Side-chain replacements in a minibinder against a Corynebacterium protein

The starting design is a 66-residue minibinder with three helices. Its target is a bacterial transcription activator effector binding domain-containing protein from Corynebacterium.

Target sequence: MNQITLPAHSTLVAHDTVGPDALREFFDHYYPLLHEFTESVGVLPQAARAYYFSPPGEAFDIAAGFVIADEDLDLIAPLIDDIGDGHVSLKRFEEIEAVVKRVTCAYSDLGAQWDEFAAATEADGHAVDRLLIEEYVTMGDDQDAPVTNLFIPLTRPQ

Starting design: GDEELRELFARGFAKVEEVYRENKDRLSPEVRERKESLFREYRENPDSVLEQLGLVYEFVLWRFKR

This is the structural model for those sequences.
Amino acid sequence: MNQITLPAHSTLVAHDTVGPDALREFFDHYYPLLHEFTESVGVLPQAARAYYFSPPGEAFDIAAGFVIADEDLDLIAPLIDDIGDGHVSLKRFEEIEAVVKRVTCAYSDLGAQWDEFAAATEADGHAVDRLLIEEYVTMGDDQDAPVTNLFIPLTRPQ
Amino acid sequence: GDEELRELFARGFAKVEEVYRENKDRLSPEVRERKESLFREYRENPDSVLEQLGLVYEFVLWRFKR
Repeated sequence: MNQITLPAHSTLVAHDTVGPDALREFFDHYYPLLHEFTESVGVLPQAARAYYFSPPGEAFDIAAGFVIADEDLDLIAPLIDDIGDGHVSLKRFEEIEAVVKRVTCAYSDLGAQWDEFAAATEADGHAVDRLLIEEYVTMGDDQDAPVTNLFIPLTRPQ
Repeated sequence: GDEELRELFARGFAKVEEVYRENKDRLSPEVRERKESLFREYRENPDSVLEQLGLVYEFVLWRFKR
């Protein structure tokens, strides 16, 4: 199991609670909107991520968007209100230790990959009961499935 | 494909450099040096920078291919 330190970072996100059937529409709406914004202010995003805030349920409490370098925060923060969307914000994430699994699969298969990864993490003695992170490495094409990094934060043992 | 991604990234990166040039006097010397190094790397080896940072732009290409 690959353990890493995920550094503290800030992400420009759209944050909402959405049902499983609405996740694709949520991504299709907000990723282009956030990209157009970052381009207009001259900021190059560092990564694309989705953050799933527990608990298990029928809907996803999700923040999705682009990691922003610390030196670019001053370009972003004053202009967020200009987007005119109450779901958009700049969210700070503190440094964590996490296990990572890199998967190559269709996005419709990510649920099964998460189930397997969570079960393996629990079998190794770690709780899986909070923040889950997806990082989109490639979107795939007609020939290749997307590559996605999955992160599970570690809970220190008592 | 790759040519379309390179063109999209080049356009966005040019905007990033334009904004930097307009605002650099407000940045610390350390931040200025990091950004100057990135712009120099892009001129010398654009595919290396694209590989590091261009993955975000694949969302845009996927959206437009839909």

All structures and effects on binding are a prediction model's presumably sensible guesses, not measurements.

Target residues are labelled as such, and all others belong to the binder. Helix 1 lays Phe9, Phe13 and Val16 against a loop around target Leu44. On helix 2, Arg34 and Lys35 form salt bridges with target Glu71 and Asp72, respectively. Helix 3 sets Val56 against target Pro45, Ala47 and Phe66, while Phe59 meets target Tyr31, Ala48, Tyr136 and Met139. Each mutant is made from, and compared with, the best design so far, called the working design.

1. With p.Val16Thr + p.Val31Arg + p.Val56Ile + p.Tyr57Asn, predicted affinity decreases. The model cannot place this mutant reliably, so its contacts are unknown. Val16 and Tyr57 both lie against target Leu44 in the working design, and polar threonine and asparagine may suit that hydrophobic partner less well.

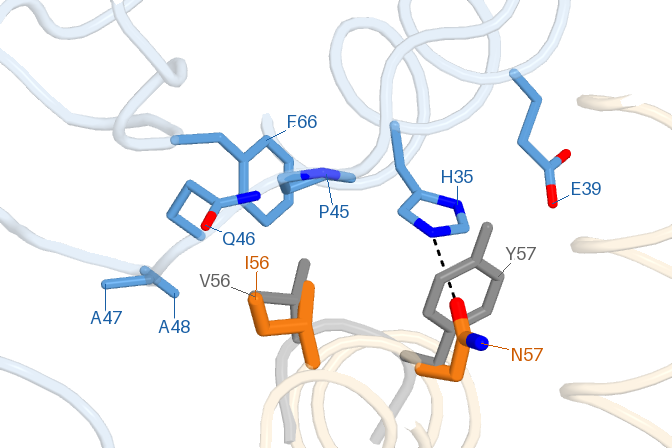
Binder p.Val56Ile + p.Tyr57Asn near target His35, Pro45 and Phe66, with old side chains gray, new ones orange and target residues blue. Only one of the repeated predictions is pictured each time, with dashes for its possible hydrogen bonds; the discussion ignores those that don't recur across predictions.

2. The mutant p.Leu53Pro + p.Leu55Lys + p.Phe59Trp scores below the working design. No dependable complex emerges. Proline may disrupt helix 3, and lysine brings a charge where Leu55 meets nonpolar target Val137.

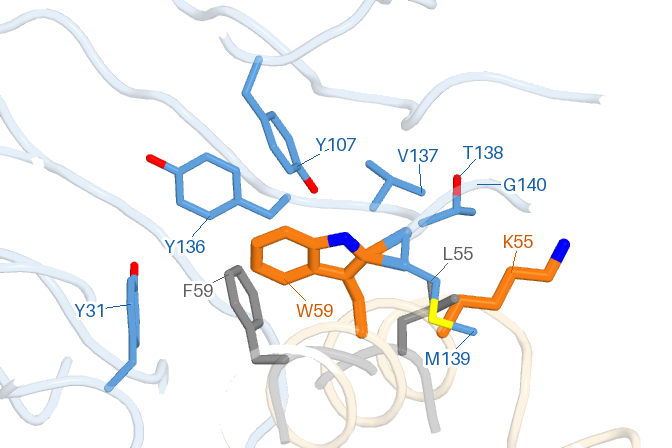
Binder p.Phe59Trp + p.Leu55Lys near target Tyr31, Tyr136 and Val137.

3. For p.Phe13Arg + p.Lys35Arg + p.Leu53Ile + p.Leu55Val, predicted binding is greatly reduced. The binder's placement is again uncertain. Three replacements are conservative, so a plausible suspect is the charged arginine replacing a ring that rests on target Leu44.

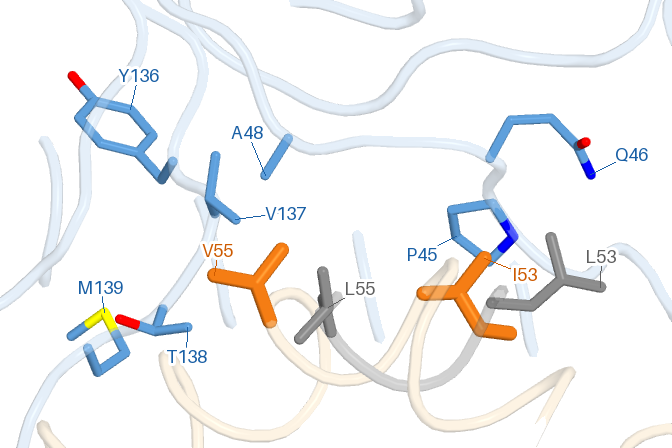
Binder p.Leu55Val + p.Leu53Ile near target Pro45 and Val137.

4. With p.Phe13Met + p.Val16Ala + p.Glu58Trp, predicted affinity increases greatly. Met13 and Ala16 still touch target Leu44, though Phe9 and Tyr57 leave it, and Trp58 keeps the contact with target Met139. Leu8 now reaches target His35, and Arg11 target Glu39. Less bulky side chains may let helix 1 settle differently, but no replacement is tested alone. This becomes the working design.

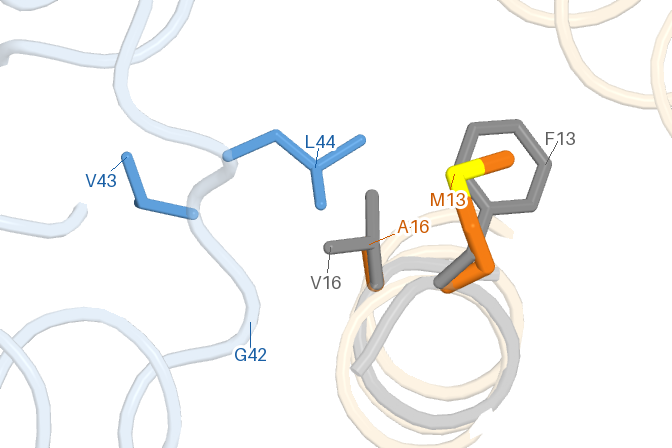
Binder p.Val16Ala + p.Phe13Met near target Gly42, Val43 and Leu44.

5. The mutant p.Met13Phe + p.Lys15Ser + p.Phe59Gly is much less likely to bind, by the model. Phe13 stays on target Leu44, and Ser15 hydrogen-bonds to the backbone of target Glu39. Glycine, however, gives up the ring's contacts with target Tyr31, Ala48 and Tyr136, probably the main cost.

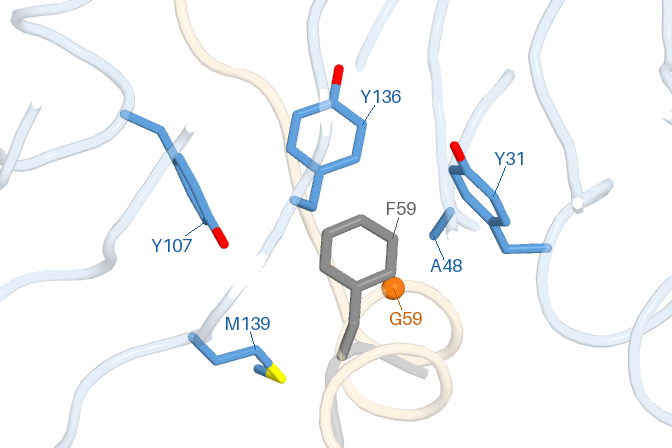
Binder p.Phe59Gly near target Tyr31, Ala48 and Tyr136.

6. For p.Leu8Lys + p.Arg34Glu + p.Arg63Glu + p.Phe64Tyr, predicted affinity decreases sharply. Glu34 turns the salt bridge with target Glu71 into a likely repulsion. Lys8 leaves target His35, and Glu63 leaves target Met139. Tyr64 adds contacts with target Tyr31 and Pro32, apparently too little to compensate.

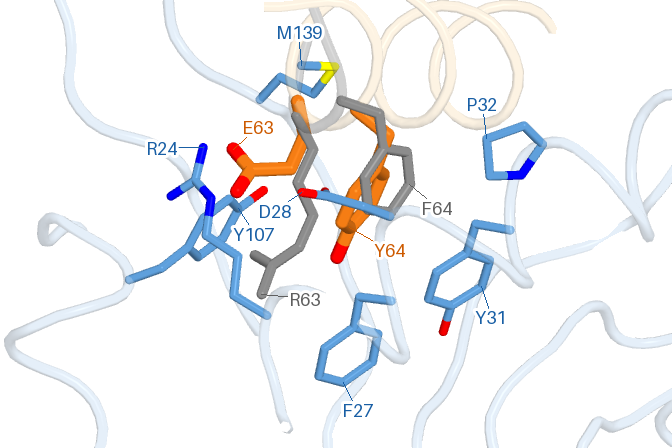
Binder p.Phe64Tyr + p.Arg63Glu near target Phe27, Asp28 and Tyr107.

7. The combination p.Val31Leu + p.Tyr57Thr + p.Phe59Tyr + p.Phe64Ala scores far below the working design. Thr57 only grazes target His35, Ala64 no longer reaches target Phe27 and Asp28, and Tyr59 loses target Ala48 and Tyr136. Helix 3 seems to lose its fit at several points.

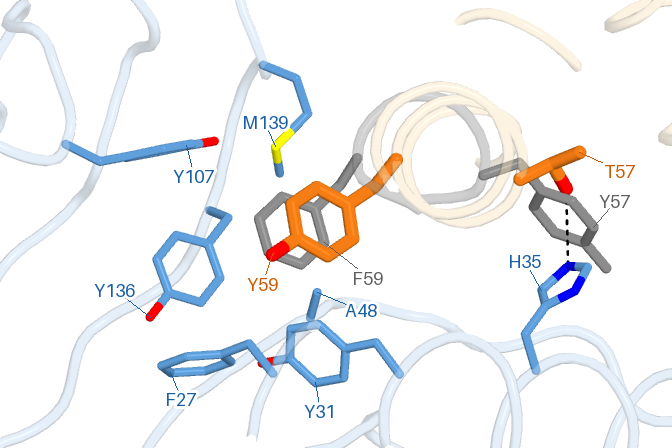
Binder p.Phe59Tyr + p.Tyr57Thr near target Tyr31, His35 and Met139.

8. With p.Leu8Tyr + p.Leu38Lys + p.Phe59Trp + p.Arg66Lys, predicted binding is much reduced. Tyr8 hydrogen-bonds to target His35, but the binder shifts, and the other three new residues find no lasting partner. Tryptophan may be too large for the site Phe59 occupies.

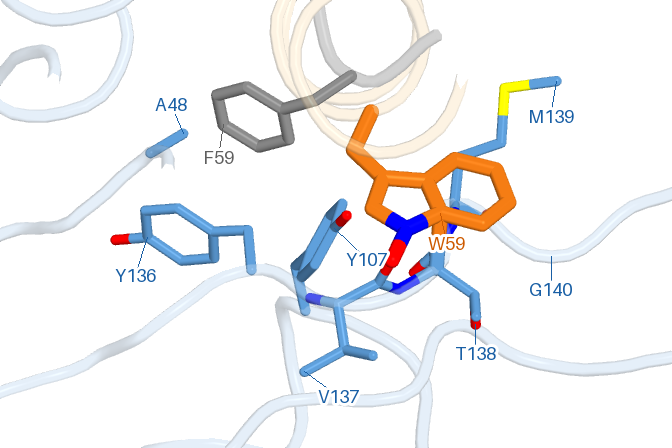
Binder p.Phe59Trp near target Ala48, Tyr136 and Met139.

9. For p.Arg11Ser + p.Lys15Ser + p.Phe59Ser, the decrease in predicted affinity is large. Both helix 1 serines hydrogen-bond to target Glu39, but Arg11's salt bridge is gone. Ser59 touches target Thr138 and Met139 instead of the two target tyrosines, presumably a poor exchange for aromatic packing.

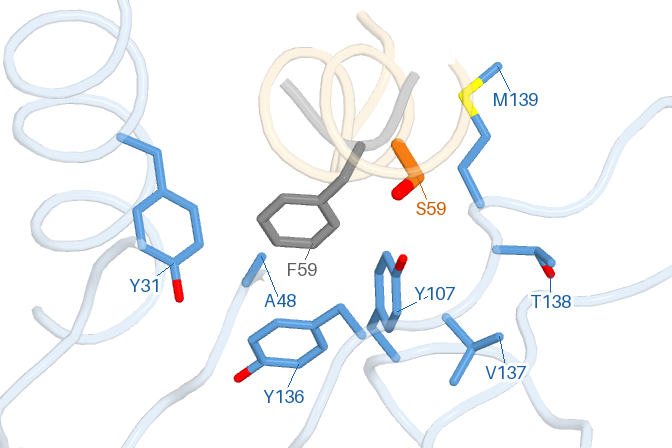
Binder p.Phe59Ser near target Tyr31, Thr138 and Met139.

10. The mutant p.Arg34Val + p.Val60Gln + p.Arg63Trp is far less likely to bind, by the model. Gln60 hydrogen-bonds to target His35, and Trp63 meets target Phe27 and Tyr31. The salt bridges to target Glu71 and Glu39 both disappear, which may outweigh those additions.

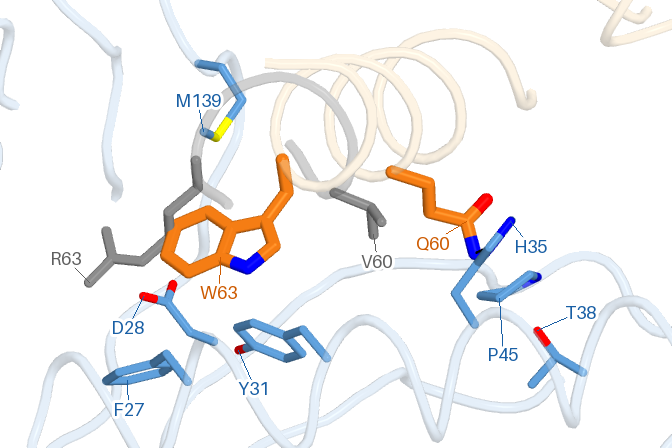
Binder p.Arg63Trp + p.Val60Gln near target Phe27, Tyr31 and His35.

11. With p.Arg34Glu + p.Leu38Val + p.Val56Ile + p.Phe64Ile, predicted affinity decreases steeply. Glu34 again faces the negative charge of target Glu71. Ile56 keeps target Phe66 but loses target Pro45 and Ala47, suggesting that one extra carbon fits poorly here.

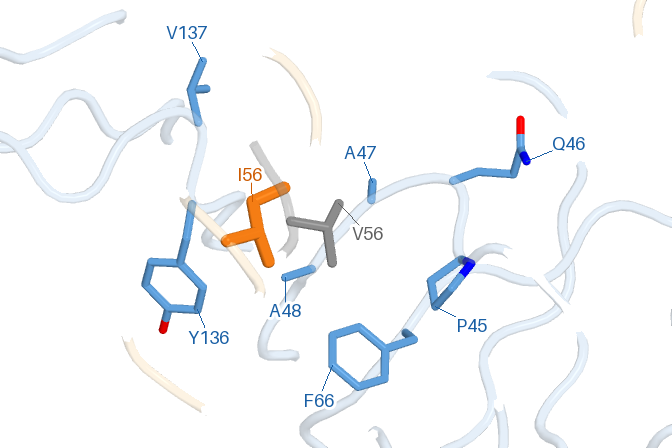
Binder p.Val56Ile near target Pro45, Ala47 and Phe66.

12. For p.Leu8Arg + p.Arg11Lys + p.Arg63Tyr, predicted binding is essentially unchanged. Lys11 lets go of target Glu39, but Arg8 takes over the salt bridge and hydrogen-bonds to target His35. Tyr63 trades target Met139 for target Phe27. Gains and losses seem to balance, and the working design stays as it is.

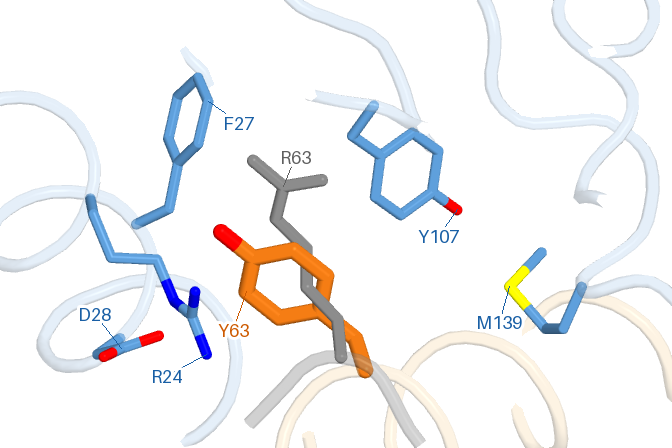
Binder p.Arg63Tyr near target Phe27, Tyr107 and Met139.

13. The mutant p.Val31Arg + p.Arg34Gln + p.Leu55Val + p.Phe59Tyr scores far below the working design. Neutral Gln34 loses the salt bridge to target Glu71, and Arg31 touches that glutamate without restoring it. Tyr59 retains only target Tyr31, perhaps because its hydroxyl is hard to accommodate.

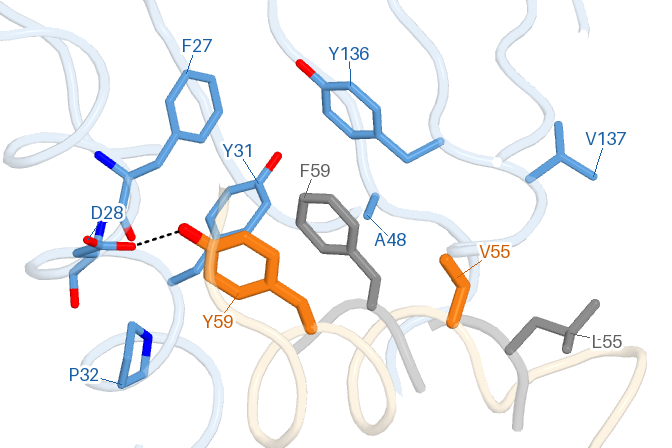
Binder p.Phe59Tyr + p.Leu55Val near target Tyr31, Ala48 and Val137.

14. With p.Arg34Tyr + p.Leu38Met + p.Phe59Tyr + p.Phe64Tyr, predicted binding is strongly reduced. Met38 gains a fuller contact with target Leu44, but Tyr59 again loses target Ala48. Tyr34 rests against target Ala69 and Glu71, a contact that probably cannot stand in for a charge pair.

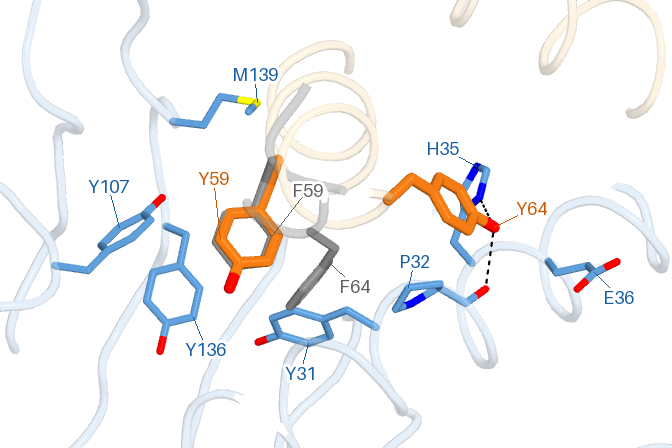
Binder p.Phe59Tyr + p.Phe64Tyr near target Tyr31, Pro32 and Tyr136.

15. For p.Leu27Phe + p.Leu55Ala + p.Trp58Glu + p.Phe64Leu, predicted affinity increases. Binder Phe27, in a loop, brushes target Glu71, Asp72 and Leu75, while Ala55 makes only light contact. Glu58 keeps target Met139, and Leu64 exchanges target Phe27 and Asp28 for target Pro32. Elsewhere, Lys15, Val19 and Trp62 gain target Ser40, Val41 and Tyr107, respectively. The benefit may be spread out, as no single contact explains it. This becomes the working design.

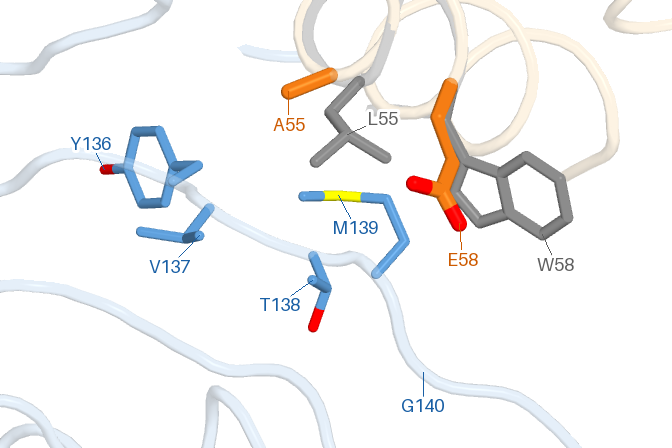
Binder p.Trp58Glu + p.Leu55Ala near target Tyr136, Val137 and Met139.

16. The mutant p.Arg11Ser + p.Val19Met + p.Leu53Ile + p.Arg63Asp is less likely to bind, by the model. In the working design Arg63 now pairs with target Asp28, which aspartate would be expected to repel. Ser11 offers target Glu39 a hydrogen bond in place of a salt bridge, while Met19 keeps valine's partners.

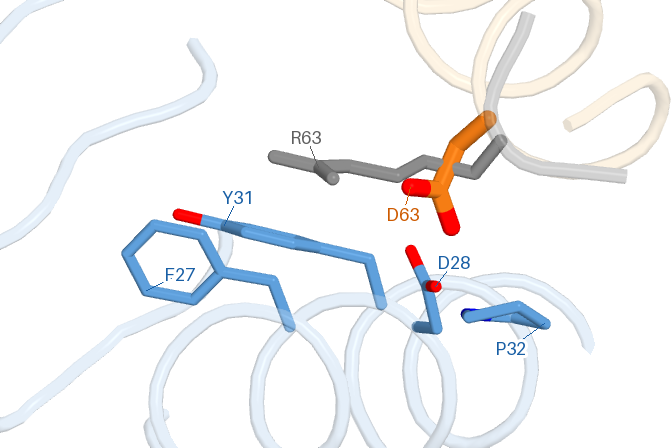
Binder p.Arg63Asp near target Phe27 and Asp28.

17. With p.Arg11Glu + p.Phe27Tyr + p.Phe59Lys + p.Val60Ile, predicted affinity decreases greatly. Glu11 puts a negative charge beside target Glu39, and Lys59 keeps only target Tyr136 of the ring's partners. These costs likely exceed the value of Tyr27's new hydrogen bond to target Asp72.

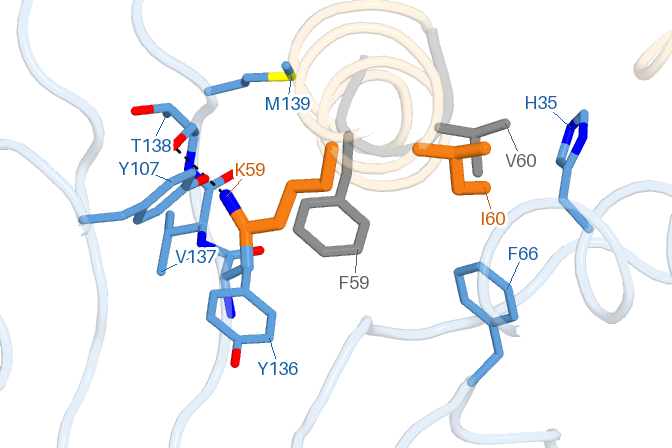
Binder p.Phe59Lys + p.Val60Ile near target His35, Phe66 and Tyr136.

The best design overall is mutant 15, whose predicted binding is greatly improved over the start. It carries p.Phe13Met + p.Val16Ala + p.Leu27Phe + p.Leu55Ala + p.Phe64Leu, with position 58 back at glutamate.

Final design: GDEELRELFARGMAKAEEVYRENKDRFSPEVRERKESLFREYRENPDSVLEQLGAVYEFVLWRLKR

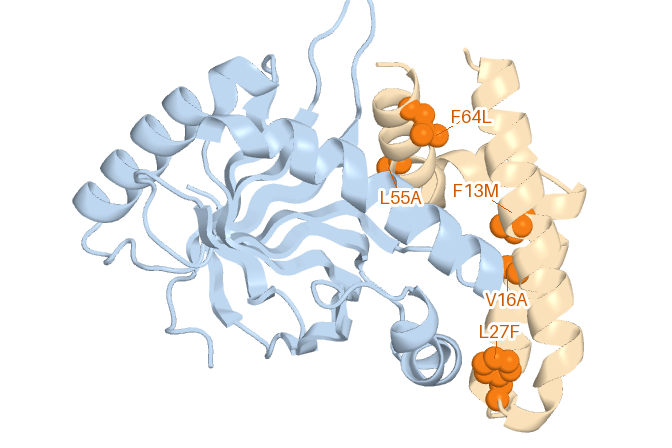
The final complex, with the target pale blue, the binder pale orange and side chains that differ from the start as orange spheres.

Every mutant combines replacements, so what this target wants at each position is an inference. On helix 3, the predictions favor phenylalanine at 59, against target Tyr31, Ala48, Tyr136 and Met139. Every mutant that changes it scores below its working design, even with tyrosine or tryptophan. They also favor compact valines at 56 and 60, beside target Phe66. On helix 1, they favor modest nonpolar side chains, Met13 and Ala16, against target Leu44.

Around this hydrophobic center, the predictions favor positive charges facing the target's acids: Arg34 for target Glu71, Lys35 for target Asp72, Arg11 for target Glu39 and Arg63 for target Asp28. The last two allow some freedom, since Arg8, Lys11 and Tyr63 together do about as well in an earlier working design. By the model, the things to avoid are acidic residues at 11, 34 or 63, loss of the charge at 34, and giving up Phe59's packing, even when hydrogen bonds are gained elsewhere.